# Mutating a minibinder against a GFA family protein

The surface this binder covers is a patch of strands and loops on a GFA family protein from Burkholderiales. The strands offer valines, leucines and an isoleucine, with a glutamine among them, while the loops add prolines, threonines, tyrosines and a few charges. The binder is a helical minibinder of 83 residues.

Target sequence: MTSNGTCHCGAIAYAFDGDPVQVLNCHCTMCRTMNGGAFSTYVVIPSQTLRFIRGEADLGAYTVTERTSKHFCPHCATPLFNANPTTYPGLRMLYLGTLRDAAQLRPAINIYCDSKLAWTDNIADMRNVAEGPRRGQAASPASGAS

Starting binder sequence: NKSKKEKEKEFKQFLKEMLPIIAEAIKNGASAEDYKRAKEFFKERGEKLKPGLDEDLIEQYDFYILVLENKIKQLKAAEKRKQ

Folding the sequences together gives this model.
């Protein structure tokens, strides 16, 4: 099976073959800060299964720490994957939100829960509105299709 | 008899061998029992080598074991849904 991903503007597109090694949520403070979210969801794959359909030469890179580099689209700022050759050699951590079939790529594990924002345990219990923030538009029951 | 440096070299080679085996198992659609056997195979040596090594190596090893555990869990859950 082939999975496809792209940045927001479409300048960079990629694919990977086969199932992921792992899908996970990282709650560490680095991931929260560098991506501006409550946690980051990564699809971990062997490096050799990743191929670029377009835009590889344009890919930006930012050294986050001595171990971790963030790779992103310089045109729209979309992060595409991280690399950590010291701790995770031969792997790429793809940002779930860039994948067309994200709904089918369910996280199996939460890591760095010592820095997890506690309210993330209760996201489903918040008020759910189907579209923009409007009263009386309850979320439709999930169909499960993507 | 072996120095810490020699143990780390052996463990690095061991880790280098684990990823291709896991990747091939994923590519070939291995069963839950196949993943369980792989996990047990790797743990027989990996747990003995783990004490006293660099934390990056320990984290990498533990990540691979967690991968195998999660594959087993996912496959057993899928089998249960089909029953």
């Amino acid at each position: 099976m082939t999975s496809n991903g792209t940045c927001h503007c479409g300048a960079i597109a990629y694919a990977f073959d086969g199932d992921p090694v792992q899908v996970l949520n990282c709650h560490c403070t680095m991931c929260r800060t560098m991506n501006g979210g409550a946690f980051s969801t990564y699809v971990v794959i062997p490096s050799q299964t990743l191929r670029f359909i377009r835009g590889e030469a344009d890919l930006g890179a930012y050294t986050v720490t001595e171990r971790t580099s963030k790779h992103f689209c310089p045109h729209c700022a979309t992060p595409l994957f991280n690399a950590n050759p010291t701790t995770y050699p031969g792997l790429r951590m793809l940002y779930l939100g860039t994948l067309r079939d994200a709904a089918q790529l369910r996280p199996a594990i939460n890591i760095y829960c010592d820095s997890k924002l506690a309210w993330t345990d209760n996201i489903a219990d918040m008020r759910n509105v189907a579209e923009g923030p409007r009263r009386g538009q309850a979320a439709s029951p999930a169909s499960g299709a993507s | 008899n072996k120095s810490k440096k020699e143990k780390e070299k052996e463990f690095k080679q061991f880790l280098k061998e684990m990823l291709p085996i896991i990747a091939e198992a994923i590519k070939n659609g291995a069963s839950a029992e196949d993943y369980k056997r792989a996990k047990e195979f790797f743990k027989e040596r990996g747990e003995k080598l783990k004490p006293g090594l660099d934390e990056d190596l320990i984290e990498q090893y533990d990540f691979y074991i967690l991968v195998l555990e999660n594959k087993i869990k996912q496959l057993k859950a899928a089998e249960k849904r089909k029953q």

All structures and binding effects here are computed, not measured. Each variant makes one mutation in the baseline, the best design so far, and a mutation is carried forward only if its variant becomes the new baseline.

## 1. I26→H

What does I26→H do to affinity for the target? Predicted affinity decreases. On binder helix 1, I26 rests against the target's D19 and V21. Histidine trades that packing for a hydrogen bond to the V21 backbone, and other contacts slip, including the bond from binder K71 to the backbone of target P20. The new bond apparently cannot repay those losses.

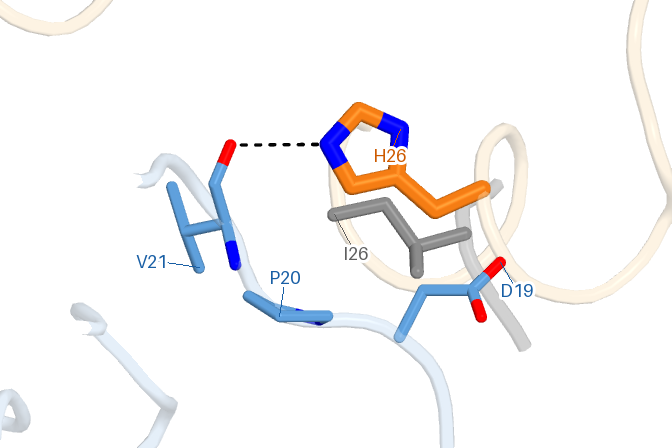
I26→H, with the old side chain in gray, the new one in orange and target residues D19, P20 and V21 in blue. In every panel, a dashed line is a polar contact in that particular model; the text counts only contacts that most of the models share.

## 2. L19→N

Does L19→N tighten or loosen binding? It loosens it greatly, by the look of the prediction. L19, also on helix 1, lies against the target's G90 and L91. With asparagine there, the binder cannot be placed reliably on the target. A short, polar amide is probably a poor substitute in a leucine-to-leucine contact.

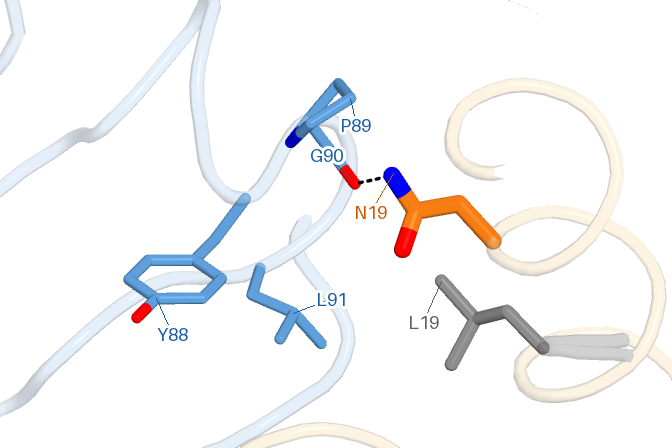
L19→N beside target residues Y88, P89, G90 and L91.

## 3. L66→R

Is the L66→R variant likely to gain or lose affinity? It is predicted to lose a great deal. L66, on binder helix 3, meets I109 on a target strand. The variant yields no dependable model of the complex, but putting a long, charged side chain beside an isoleucine is a plausible cause.

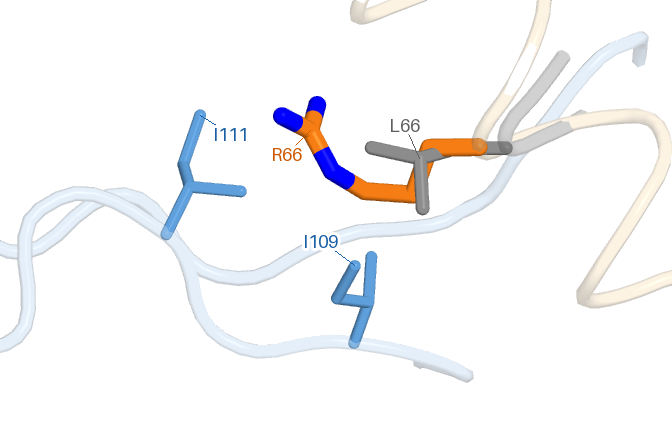
L66→R near the target's I109 and I111.

## 4. V67→H

Is V67→H a favorable change? No, it is computed to be strongly unfavorable. V67 sits on helix 3 against the target's V21 and Q22, and with histidine no clear binding arrangement emerges. The ring is both larger and more polar than valine, and either property could be the trouble.

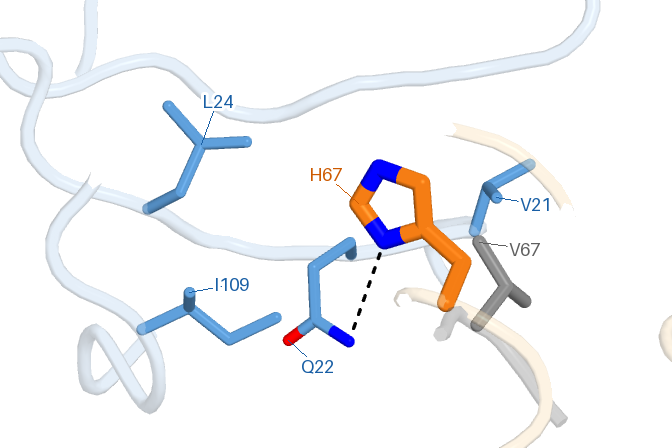
V67→H with target residues V21, Q22, L24 and I109.

## 5. I26→F

Is I26→F bad news for binding? Yes, modelled binding suffers badly. Isoleucine fits against target D19 and V21, whereas phenylalanine leaves the binder's position uncertain. Both rings tried here have fared worse than isoleucine, which suggests that shape matters as well as hydrophobicity.

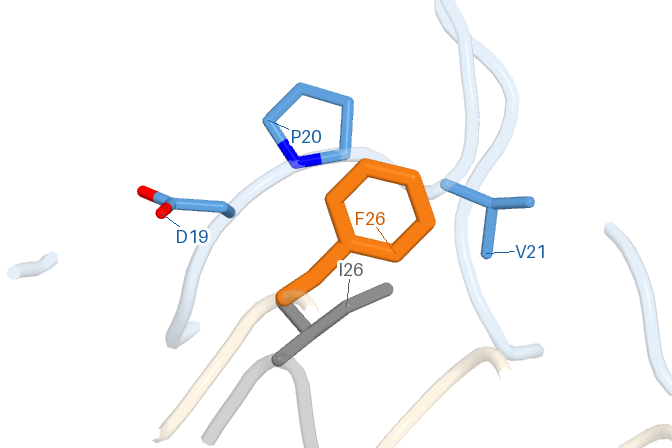
I26→F next to the target's D19, P20 and V21.

## 6. F63→L

Does F63→L make a worse binder than the baseline? Yes, it is predicted to bind far worse. From helix 3, F63 reaches the target's V21, Q22, V44, Y88 and L91. Leucine keeps only Y88 of these and picks up L24, while binder D56 and N70 lose their hydrogen bonds to target T87 and Q22. Despite some new packing elsewhere, the smaller side chain seems to leave this central site underfilled.

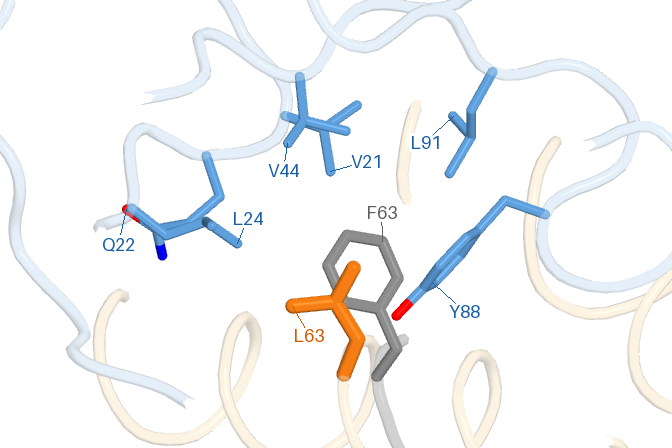
F63→L among target residues V21, Q22, L24, V44, Y88 and L91.

## 7. Y64→H

How does Y64→H affect affinity? Computed affinity falls sharply. Y64, on helix 3, only grazes the target's P89 and L91, yet the histidine variant has no trustworthy placement. Such light contacts do not explain so large an effect.

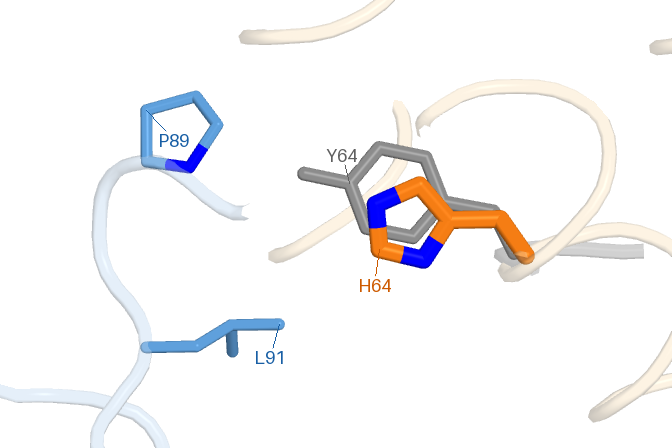
Y64→H near target residues P89 and L91.

## 8. L66→F

With L66→F, is the grip on the target tighter or looser? Looser, according to the prediction. Phenylalanine touches target I109 as leucine does, but binder N70, a turn along helix 3, loses both its hydrogen bond and its packing with target Q22. The bulkier ring may be disturbing its neighbor.

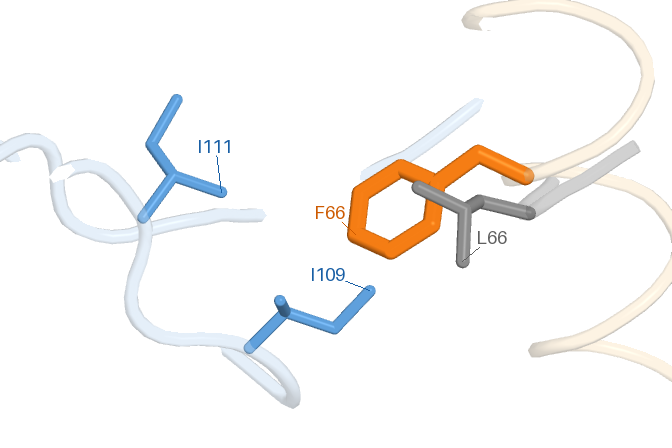
L66→F beside the target's I109 and I111.

## 9. N70→L

Should we expect N70→L to gain or lose affinity? It is expected to lose affinity. N70 hydrogen-bonds to target Q22 and nestles against Q22 and A108. Leucine gives these up and leans on target I109 instead. Its side chain cannot form hydrogen bonds, so the result suggests that Q22 is best met by a polar partner here.

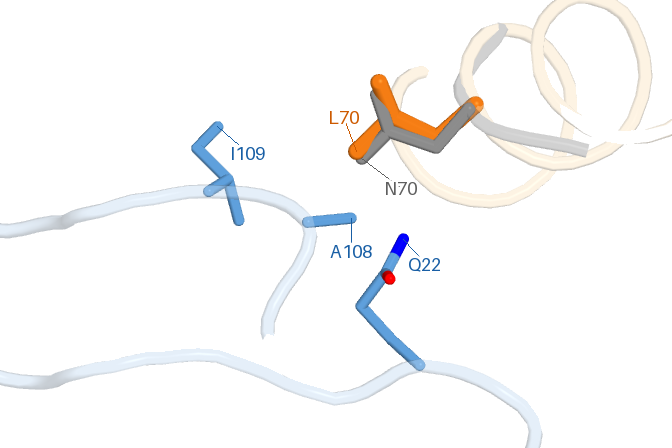
N70→L with target residues Q22, A108 and I109.

## 10. V67→F

Would V67→F be favorable for binding? No, the prediction is heavily unfavorable. Valine's contact with target V21 and Q22 gives way to a complex that cannot be modelled with confidence. Phenylalanine is nonpolar too, so excess bulk looks sufficient to spoil this position.

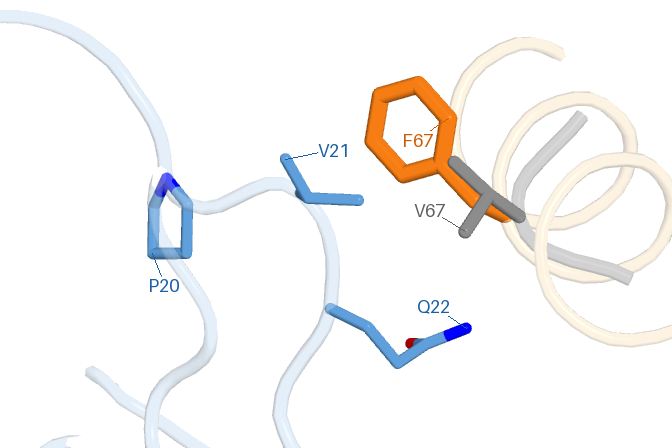
V67→F beside the target's P20, V21 and Q22.

## 11. A23→V

Does A23→V spell trouble for binding? No, predicted binding rises, and this variant becomes the baseline. On helix 1, A23 hardly reaches P46 of the target, while valine packs against it. The two extra methyl groups probably close a small gap next to the nonpolar proline ring. V23 is carried forward.

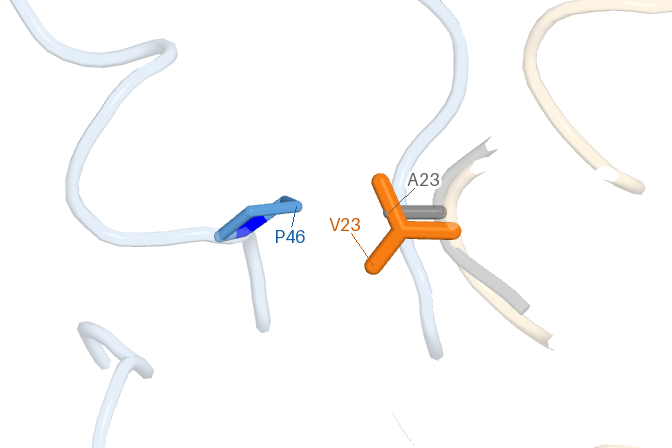
A23→V next to target residue P46.

## 12. V67→N

Is the binder worse after V67→N than the new baseline is? Yes, it is modelled to bind much worse. Asparagine still touches target V21 but no longer Q22. Binder L19 also loses target L91, and binder F63 loses V21. Since asparagine is close to valine in size, polarity is the likelier culprit this time.

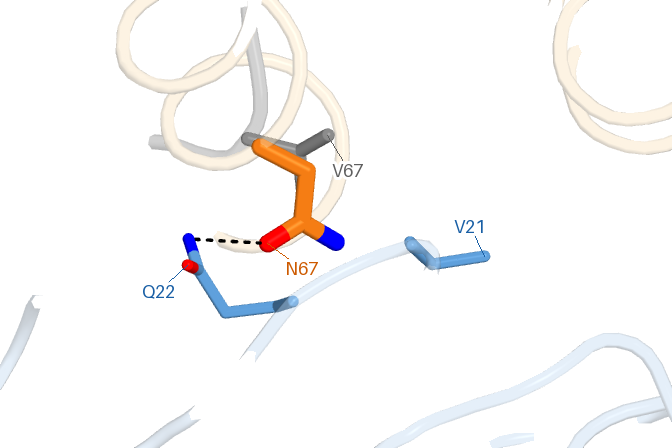
V67→N with the target's V21 and Q22.

## 13. D56→I

What is the effect of D56→I on affinity? Predicted affinity drops steeply. D56, on helix 3, forms a salt bridge with target R67 and a hydrogen bond with T87. Isoleucine can make neither and finds no lasting contact. The binder shifts, and its L19 and I26 lose packing, so the polar contacts at position 56 may help hold the whole binder in register.

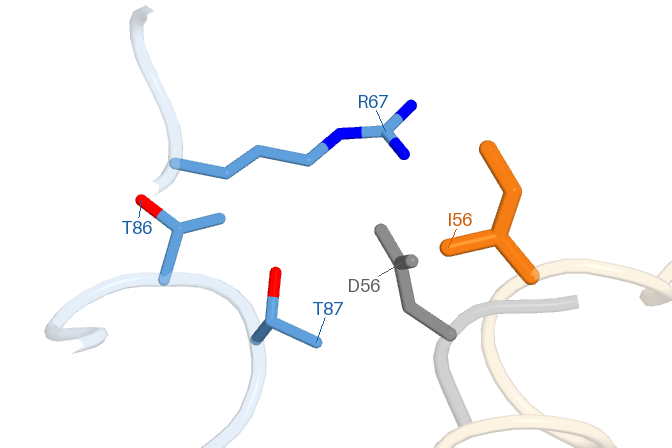
D56→I near target residues R67, T86 and T87.

## 14. F63→Y

Is binding tightened or loosened by F63→Y? Much loosened, to judge from the model. Tyrosine adds a hydrogen bond to target Q22 and stays against Q22 and Y88, but loses V21, V44 and L91. Binder N70 also loses its own bond to Q22. The hydroxyl may draw the ring out of its hydrophobic seat and compete for the glutamine.

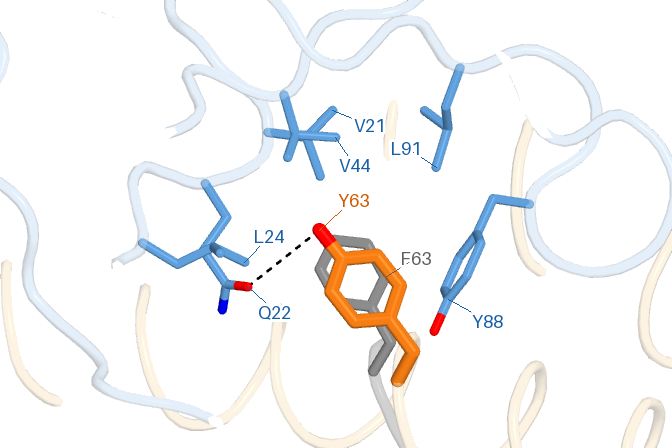
F63→Y among the target's V21, Q22, L24, V44, Y88 and L91.

## 15. D56→N

Is D56→N likely to raise or lower affinity? Likely neither: predicted affinity holds, and the baseline keeps D56. Asparagine replaces the salt bridge to target R67 with a hydrogen bond and preserves the bond to T87. Set beside the isoleucine result, this suggests that polar bonding matters more here than the negative charge.

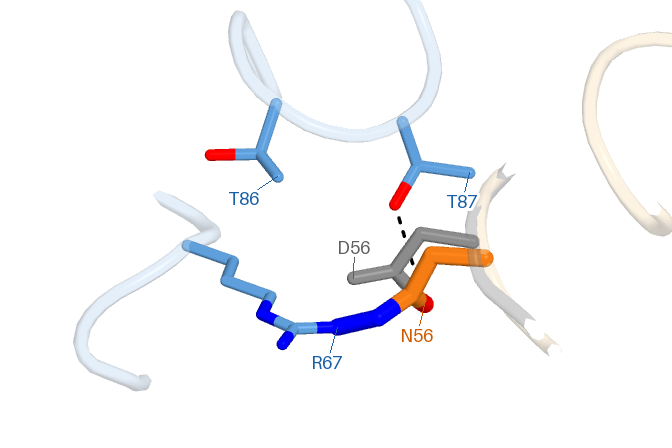
D56→N beside target residues R67, T86 and T87.

## 16. N70→T

Does N70→T count as a favorable mutation? Yes, it is predicted to be favorable, and T70 joins V23 in the baseline. Threonine keeps the hydrogen bond to target Q22 and packs against that residue in place of A108. Its hydroxyl and methyl may suit the glutamine well. However, binder L66 loses target I109 and binder V67 loses Q22, so the contacts only partly explain the gain.

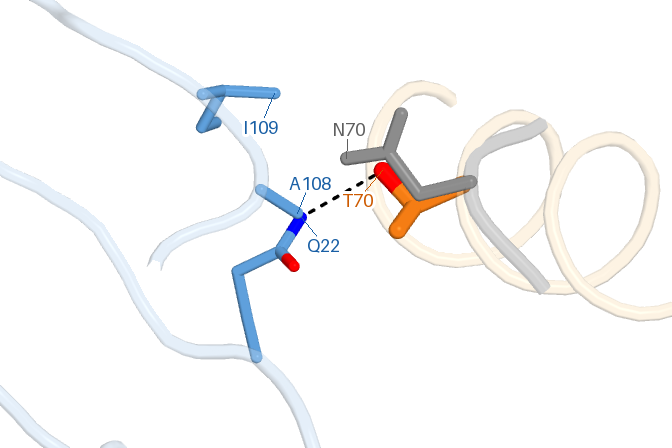
N70→T with the target's Q22, A108 and I109.

## 17. V67→K

Is V67→K bad news for the interface? Yes, computed binding suffers severely. In this baseline V67 rests on target V21, and with lysine no convincing complex is found. Lysine is both long and charged, combining the size and polarity problems suspected earlier at this position.

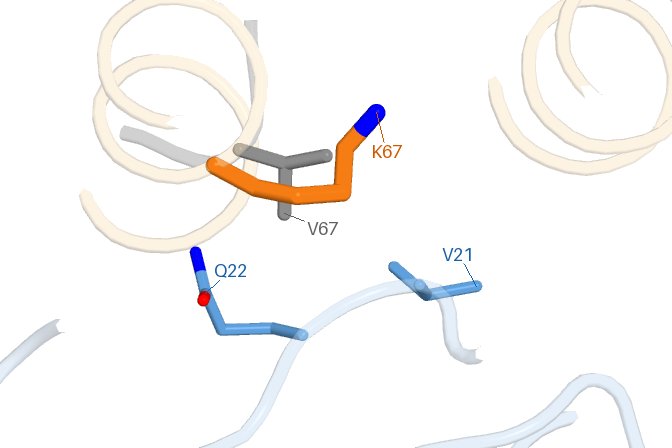
V67→K near target residues V21 and Q22.

## 18. Q60→N

Does Q60→N leave the binder worse than the baseline? No, it is predicted to bind about the same, and Q60 stays. On helix 3, both amides touch target T87 and hydrogen-bond to its backbone. The shorter asparagine misses target P89, and binder I26 loses D19, but binder D56 gains contacts with target T86 and T87. These changes may roughly cancel.

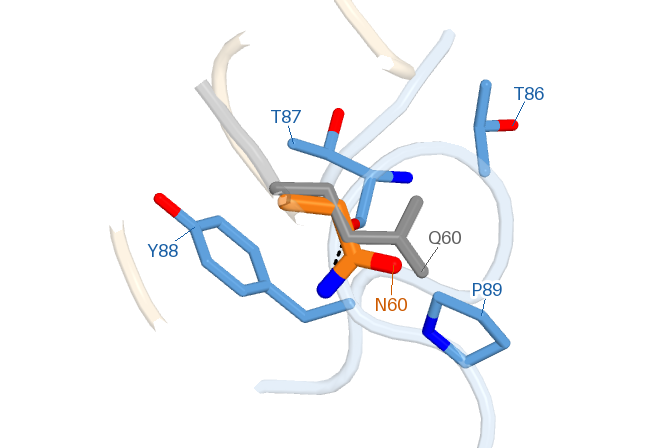
Q60→N beside the target's T86, T87, Y88 and P89.

## 19. L49→K

What happens to affinity with L49→K? The prediction shows no discernible effect, so L49 stays. This position is on binder helix 2, where neither leucine nor lysine makes consistent contact with the target, which probably explains the tolerance. Binder D56 gains a hydrogen bond to target T87, with no evident benefit.

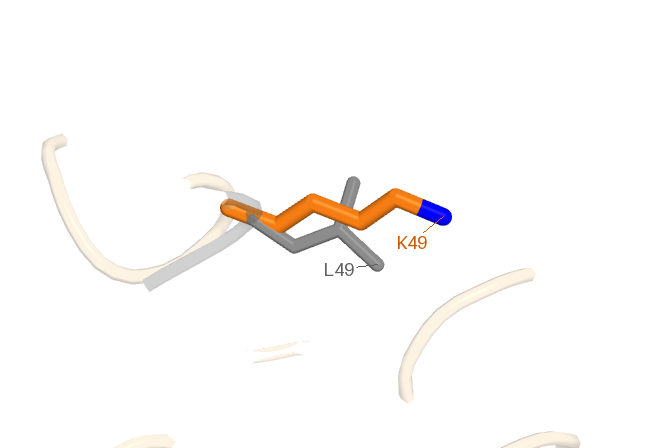
L49→K, with no target residue close enough to be drawn.

## What this target wants from a binder

The best design combines A23→V and N70→T. It is predicted to bind far better than the start, and its interface is modelled with confidence.

Final binder sequence: NKSKKEKEKEFKQFLKEMLPIIVEAIKNGASAEDYKRAKEFFKERGEKLKPGLDEDLIEQYDFYILVLETKIKQLKAAEKRKQ

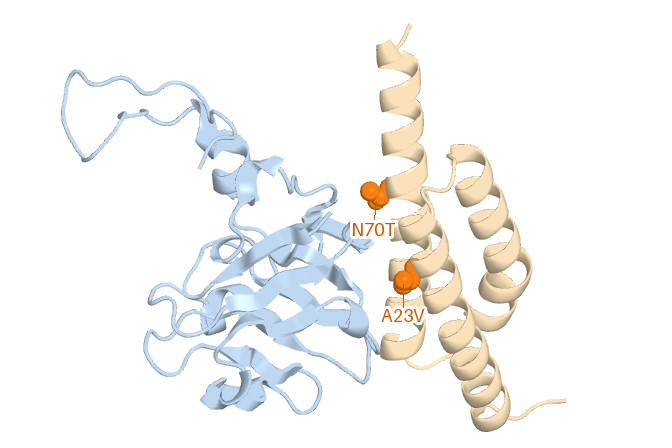
The final complex, with the target in pale blue, the binder in pale orange and the mutated side chains, V23 and T70, as orange spheres.

The predictions favor a closely fitted hydrophobic center on binder helix 3. Position 63 does best with phenylalanine, which spans target V21, Q22, V44, Y88 and L91 as neither leucine nor tyrosine does. Position 67 favors a small nonpolar side chain against target V21, and histidine, phenylalanine, asparagine and lysine all fall far behind valine.

On helix 1, they favor aliphatic side chains: L19 against target G90 and L91, V23 against P46, and I26 against D19 and V21. Modest growth pays at position 23, where alanine scarcely reaches the target.

Around this center, the models prefer polar partners for polar target residues. Binder position 56 can meet target R67 with aspartate or asparagine, and position 60 can meet the T87 backbone with glutamine or asparagine. At position 70, threonine is the best partner tried for target Q22. Binder E59 and K71 also hydrogen-bond to target Y88 and the P20 backbone, respectively, although no variant tests them.

The predictions argue against rings at binder position 26, asparagine at 19, and hydrophobic replacements at 56 or 70. They also favor keeping Y64 and L66, even though neither is a firm contact in the final model. A new hydrogen bond is no guarantee of progress: at both 26 and 63, gaining one while losing nonpolar packing goes with weaker predicted binding.